# Mutations in a minibinder against a translation factor

Target, a translation factor or one domain of it: MSFLKRLFRRSGEIASKKPVGKFKVDSVLDDGAISGEVLDGIIYSGYKLKPKGKKIVVPIMKIMRGKEEIEFAIEYDRVILLPEDKLKVEEGEILEVYAS

Starting minibinder: HAARRFRKPITPRLLGIATGMLLIMRAGREDLIPEMEETVEEIEDEEDREMMRAFLDKLIERAAA

Structure prediction before any mutation:
């Protein structure tokens, strides 16, 4: 098995068990959308947001950059996340992102 | 009942490829871009391949900025 194939397999195993990203909330919009910055990792549409210290986990339905819907956001991207249901979160809060 | 639709969960293989490509580019290993492009083109599902191609292109573009 080549170096890249081994790396990709290991990366998937680790990412399936741990948060794949972190998202810092800048603001919460009236419709429940959350504007902010990806601090670390990768966010893909369909991933789940989890406020730290809470049991609530909510899927991300859509990721927007400006007016464009995008499939991915990576660290340092500033985006708007549209969660399936409103999350009670505060400005400055760091949300964990899970692939499953 | 079906007013809400979740996006298809990413497969473990695609998750591994995306995560691994990010790590490679974080490490500054631009010399591995051809091998990463080859890996992406080996993906059998056309939709998955196009998604991973777009993702790799984004990583390359960011590194060039």
């Amino acid at each position: 098995m080549s170096f890249l194939k081994r790396l990709f397999r290991r990366s998937g195993e680790i990412a399936s068990k741990k948060p794949v990203g972190k998202f810092k909330v800048d603001s919460v919009l009236d419709d429940g959308a959350i504007s902010g910055e990806v601090l670390d990792g990768i966010i893909y549409s369909g991933y789940k947001l989890k406020p730290k210290g809470k049991k609530i986990v909510v899927p991300i339905m859509k990721i927007m950059r400006g007016k464009e819907e995008i499939e991915f956001a990576i660290e340092y991207d500033r985006v708007i996340l549209l969660p399936e249901d409103k999350l009670k979160v505060e400005e400055g809060e760091i949300l964990e992102v899970y692939a499953s | 009942h079906a007013a809400r639709r979740f996006r298809k969960p990413i497969t473990p293989r695609l998750l591994g490829i995306a995560t691994g490509m990010l790590l490679i580019m974080r490490a500054g290993r631009e010399d591995l871009i051809p091998e990463m492009e080859e890996t992406v083109e080996e993906i059998e599902d056309e939709e998955d391949r196009e998604m991973m191609r777009a993702f790799l292109d984004k990583l390359i573009e960011r590194a060039a900025a």

All structures and outcomes here were computed, and none was confirmed by experiment.

## R7G/I17F/L32K

R7G/I17F/L32K underperformed the starting design in silico and was set aside. Binder Arg7 had formed a salt bridge with target Glu71, while binder Ile17 had rested on the target's helical Phe8, and binder Leu32 had grazed target Phe3 and Leu4. Glycine cannot keep that bridge, but the mutant could not be placed reliably, leaving the cause open.

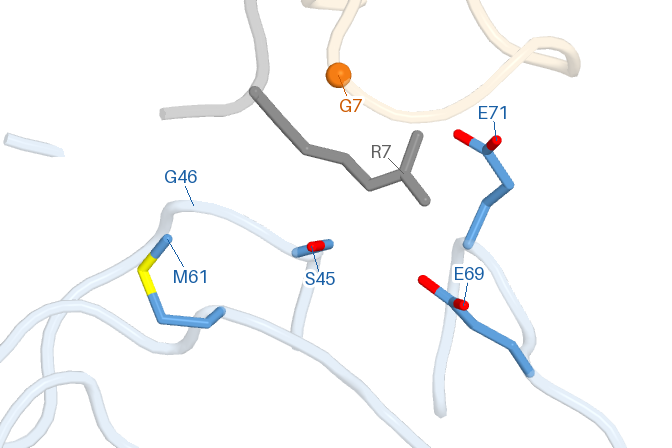
R7G near target Met61 and Glu71, with the old side chain gray, the new one orange and target residues blue. The close-ups each come from a single predicted structure, whose polar contacts are dashed; the text follows the consensus of the predictions, so the two can differ.

## R7Y/P12I/K58Y

R7Y/P12I/K58Y was a better predicted binder and became the best design so far. In the binder's third helix, Lys58 had paired with target Asp77 but sat near the positive target Arg65. Tyr58 hydrogen-bonded to both and still packed on target Ile74, plausibly relieving repulsion. Binder Ile12 lay against target Gly12 and Ser16, where proline had only brushed Gly12, while binder Tyr7 gave up the salt bridge without finding a steady partner. No single mutation could be credited.

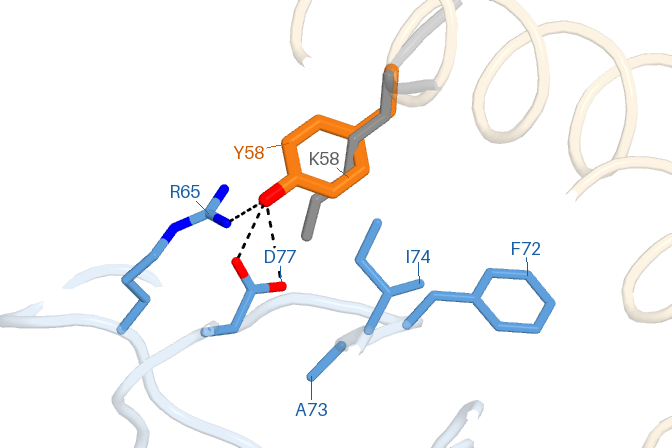
K58Y with target Arg65, Ile74 and Asp77.

## I12E/M52L/R62N

I12E/M52L/R62N was predicted to impair binding severely and yielded no dependable pose. Glutamate put a charge where binder Ile12 had met target Gly12 and Ser16. Asparagine, short and neutral, replaced binder Arg62, which had engaged target Ile74, Asp77 and the Glu75 backbone. Either could have mattered, whereas binder Met52 had made no lasting contact.

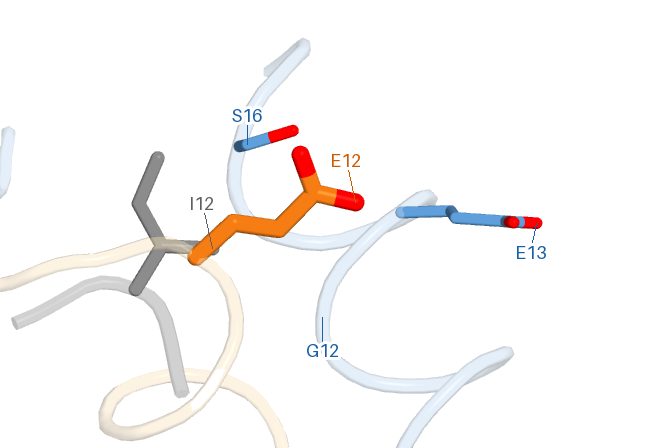
I12E beside target Gly12, Glu13 and Ser16.

## R5Y/L15M/T39W

R5Y/L15M/T39W was a poorer predicted binder, with an uncertain placement. Binder Arg5 had lacked a steady partner, but binder Leu15 had packed on target Ala15 and Val20, and binder Thr39 on target Phe8. Tryptophan may have been too bulky there, though its effect was not isolated.

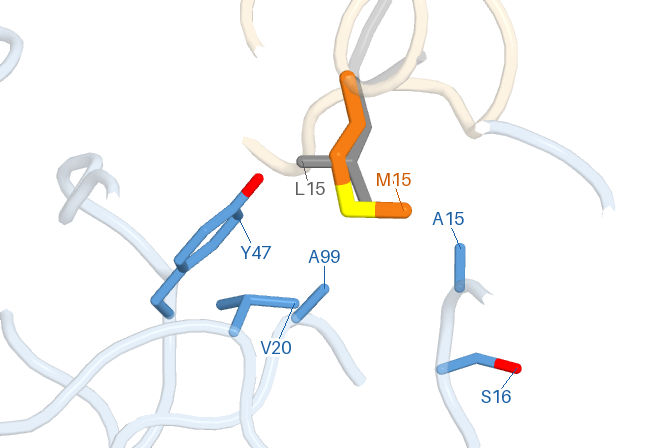
L15M near target Ala15, Ser16 and Val20.

## G16M/G20A/F55M

G16M/G20A/F55M underperformed in silico and gave no reliable complex. The binder's two glycines had lightly touched the target helix around Phe8 and Ser11, where added side chains might crowd. Methionine also removed the ring of binder Phe55 from a hydrophobic patch formed by target Ile42, Phe72 and Ile74.

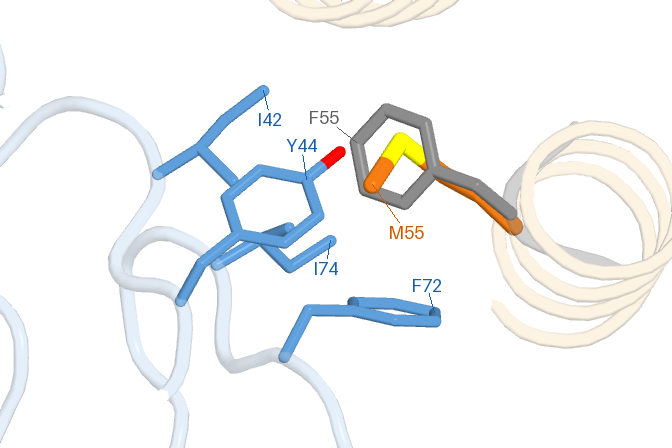
F55M among target Ile42, Tyr44, Phe72 and Ile74.

## A18L/L22F

A18L/L22F was predicted to stabilize the complex greatly and was carried forward. In the binder's first helix, Ala18 had scarcely reached target Ile42, whereas Leu18 packed on target Tyr44. Binder Phe22 kept leucine's contacts with target Gly41 and Ile42 and extended to Ile74 and Glu75. The larger side chains probably buried more nonpolar surface, although their shares were not separated.

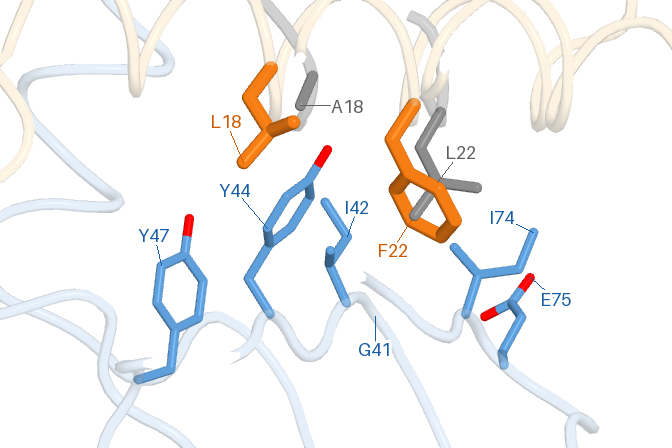
A18L and L22F with target Gly41, Ile42, Tyr44, Ile74 and Glu75.

## I33T

I33T left predicted binding essentially unchanged and was not kept. Neither side chain at this position in the binder's second helix held a contact with the target.

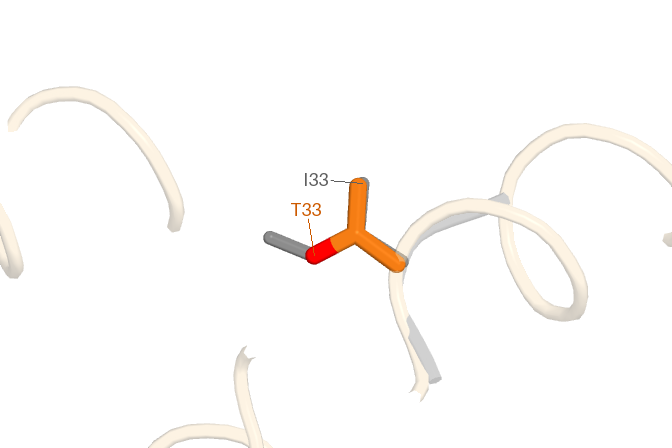
I33T, with no target residue close enough to draw.

## Y7F/A54S/F55H

Y7F/A54S/F55H was a far poorer predicted binder. Binder Tyr7, by then lying on target Pro59 and Met61 and hydrogen-bonding to Glu84, lost these contacts as phenylalanine. Binder Ser54 lacked alanine's faint touch on target Phe72. Binder His55 retained target Phe72 but released Ile42 and Ile74, suggesting that a smaller, polar ring covered the patch poorly.

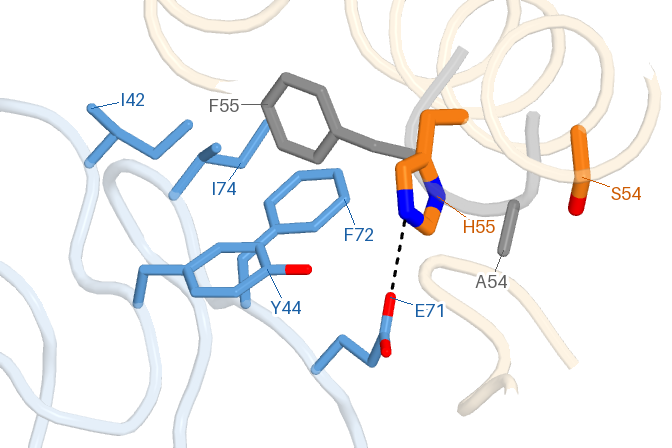
F55H and A54S near target Ile42, Phe72 and Ile74.

## F55D

F55D alone was predicted to destabilize the complex sharply, and no trustworthy pose emerged. Binder Phe55 had covered target Ile42, Phe72 and Ile74. Aspartate presumably lost that packing and brought a charge that would be costly to bury.

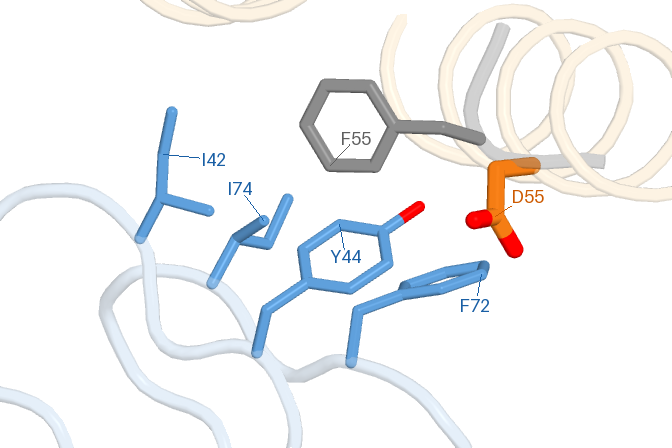
F55D laid onto the earlier design's pose, with target Ile42, Tyr44, Phe72 and Ile74.

## L18P

L18P underperformed by a wide margin in silico. Binder Pro18 still touched target Tyr44 and added Phe72, but binder Ile12 lost target Gly12 and Ser16, and binder Ile24 lost target Leu4. Proline lacks the backbone NH that a helix uses for hydrogen bonding, so it may have distorted the binder's first helix.

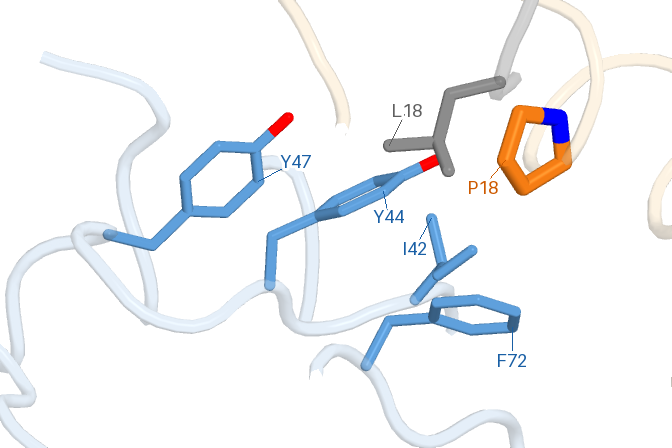
L18P near target Ile42, Tyr44 and Phe72.

## T39I

T39I was predicted to improve binding and became the best design so far. In the binder's second helix, threonine had touched only target Phe8, while isoleucine also reached Leu4 and Lys5. Binder Leu32 and Met36 gained target Leu4 and Phe8, respectively, though binder Ile24 left Phe8. A branched, nonpolar side chain of moderate size apparently suited this largely hydrophobic helix face.

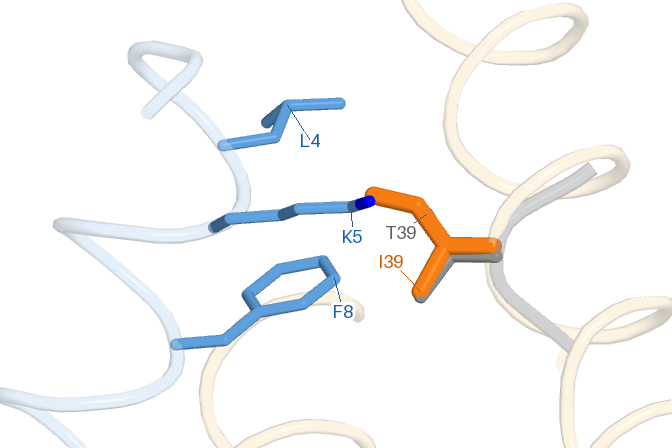
T39I against target Leu4, Lys5 and Phe8.

## I10V

I10V performed about the same in silico, so isoleucine stayed. The shorter valine in this binder loop lost the contact with target Tyr47, which evidently contributed little.

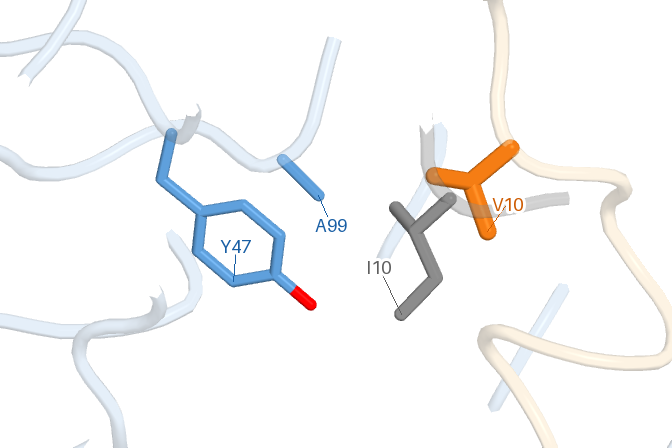
I10V near target Tyr47 and Ala99.

## T11S/F22L/M51Q

T11S/F22L/M51Q outperformed the best design so far in silico and replaced it. Binder position 11 had no steady partner before or after, and binder Gln51 lay on target Tyr44 as methionine had. Restoring binder Leu22 kept target Gly41 and Ile42 but surrendered Ile74 and Glu75. Meanwhile, binder Leu18 moved from target Ile42 to Tyr44, binder Phe55 also gained Tyr44, and the binder's Gly20 backbone hydrogen-bonded to target Ser11.

The mutated residues' own contacts did not explain the improvement. The dispensability of binder Phe22 hinted that A18L had supplied much of the earlier gain.

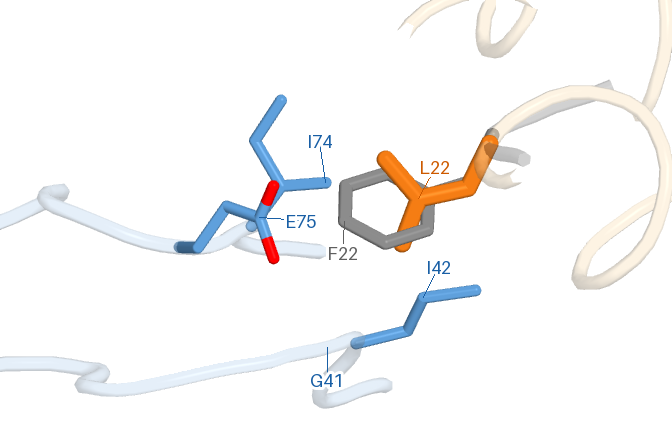
F22L with target Gly41, Ile42, Ile74 and Glu75.

## L18R/E42R

L18R/E42R was predicted to impair binding heavily. Binder Arg18 kept leucine's packing on target Tyr44, added Ile42, and hydrogen-bonded to Tyr44 and Tyr47. However, E42R turned the binder's salt bridge with target Lys5 into a meeting of like charges, and binder Thr19 and Gly20 lost their hydrogen bonds to target Ser11. Repulsion, a charge on a hydrophobic surface, or both may have outweighed the new contacts.

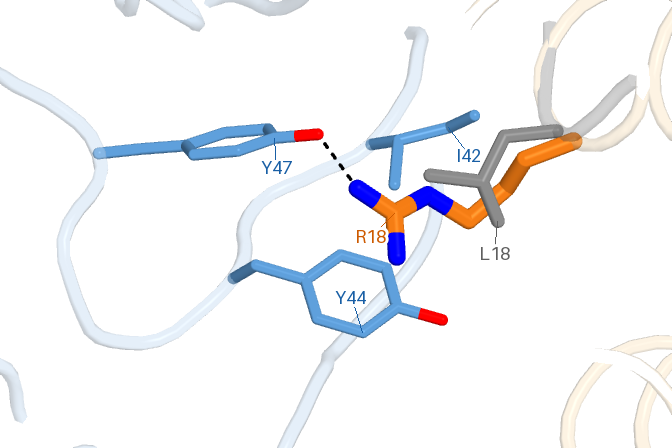
L18R with target Ile42, Tyr44 and Tyr47.

## Y7F/I24S/F55Y

Y7F/I24S/F55Y was a much poorer predicted binder and could not be positioned with confidence. It removed the hydroxyl of binder Tyr7, then resting on target Ser45 and Gly46, and put a small polar residue where binder Ile24 had packed on target Leu4 and Leu7. It also added a hydroxyl to binder Phe55, which may have fitted the hydrophobic patch badly. The three effects could not be separated.

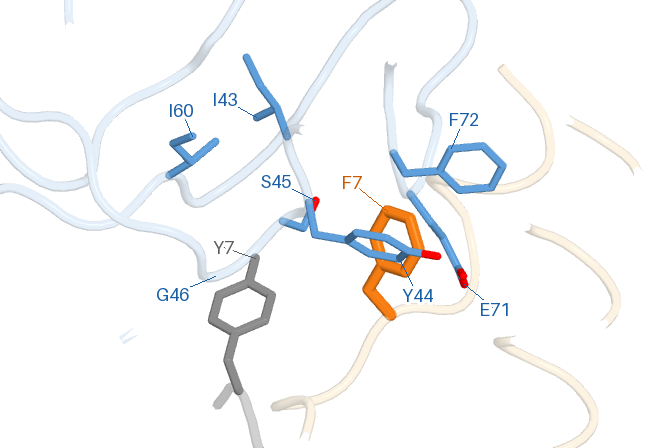
Y7F laid onto the earlier design's pose, near target Tyr44, Ser45 and Gly46.

## M36L/F55W/R62N

M36L/F55W/R62N was predicted to destabilize the complex strongly, leaving no credible pose. Binder Met36 had packed on target Phe8, and leucine changed its shape. Tryptophan may have overfilled the site of binder Phe55 among target Ile42, Tyr44, Phe72 and Ile74, while binder Asn62 could not reproduce arginine's salt bridge with target Asp77.

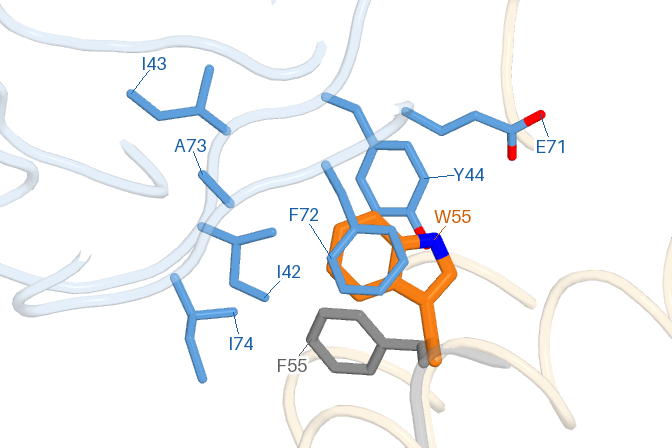
F55W laid onto the earlier design's pose, with target Ile42, Tyr44, Phe72 and Ile74.

## The resulting design

The best design overall carried R7Y/T11S/P12I/A18L/T39I/M51Q/K58Y. It far outperformed the starting design in silico, and its interface was predicted with confidence.

Final sequence: HAARRFYKPISIRLLGILTGMLLIMRAGREDLIPEMEEIVEEIEDEEDREQMRAFLDYLIERAAA

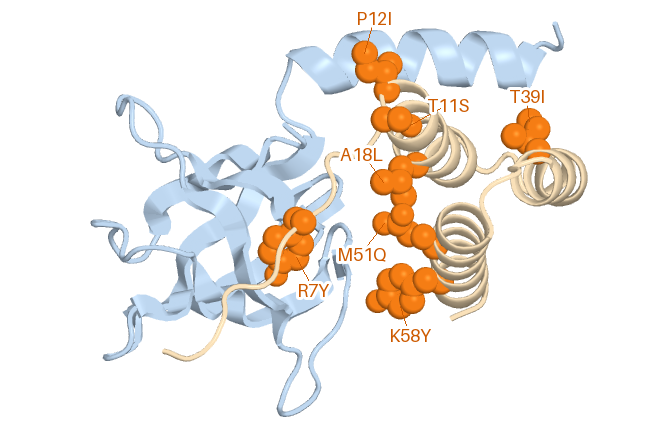
The whole final complex, with the target pale blue, the binder pale orange and side chains that differ from the start as orange spheres.

## What the predictions favor

The predictions favored nonpolar cover on two target surfaces. The strand patch of Ile42, Tyr44, Phe72 and Ile74 took binder Phe55, Leu18 and Leu22. Every mutant that replaced Phe55 fared worse, though only aspartate was tested alone. The target's helical face of Leu4, Leu7 and Phe8 took medium-sized hydrophobic side chains at binder positions 17, 21, 24, 32, 36 and 39, with Ile39 the one isolated improvement. Binder Ile12 and Leu15 continued the packing along target Gly12, Ala15 and Ser16.

Around these surfaces, the favored design matched polar partners. Binder Tyr58 bridged target Arg65 and Asp77, binder Arg62 paired with target Asp77, binder Arg26 with target Asp40 and Glu75, and binder Glu42 with target Lys5. Binder Thr19 and Gly20 hydrogen-bonded to target Ser11.

The predictions argued most directly against aspartate at binder position 55 and proline at 18. Combined mutants also cautioned against charge at binder positions 12 and 18, a positive residue facing target Lys5, larger residues at the binder's Gly16 and Gly20, tryptophan at 39, and the loss of binder Tyr7, Ile24 or Arg62.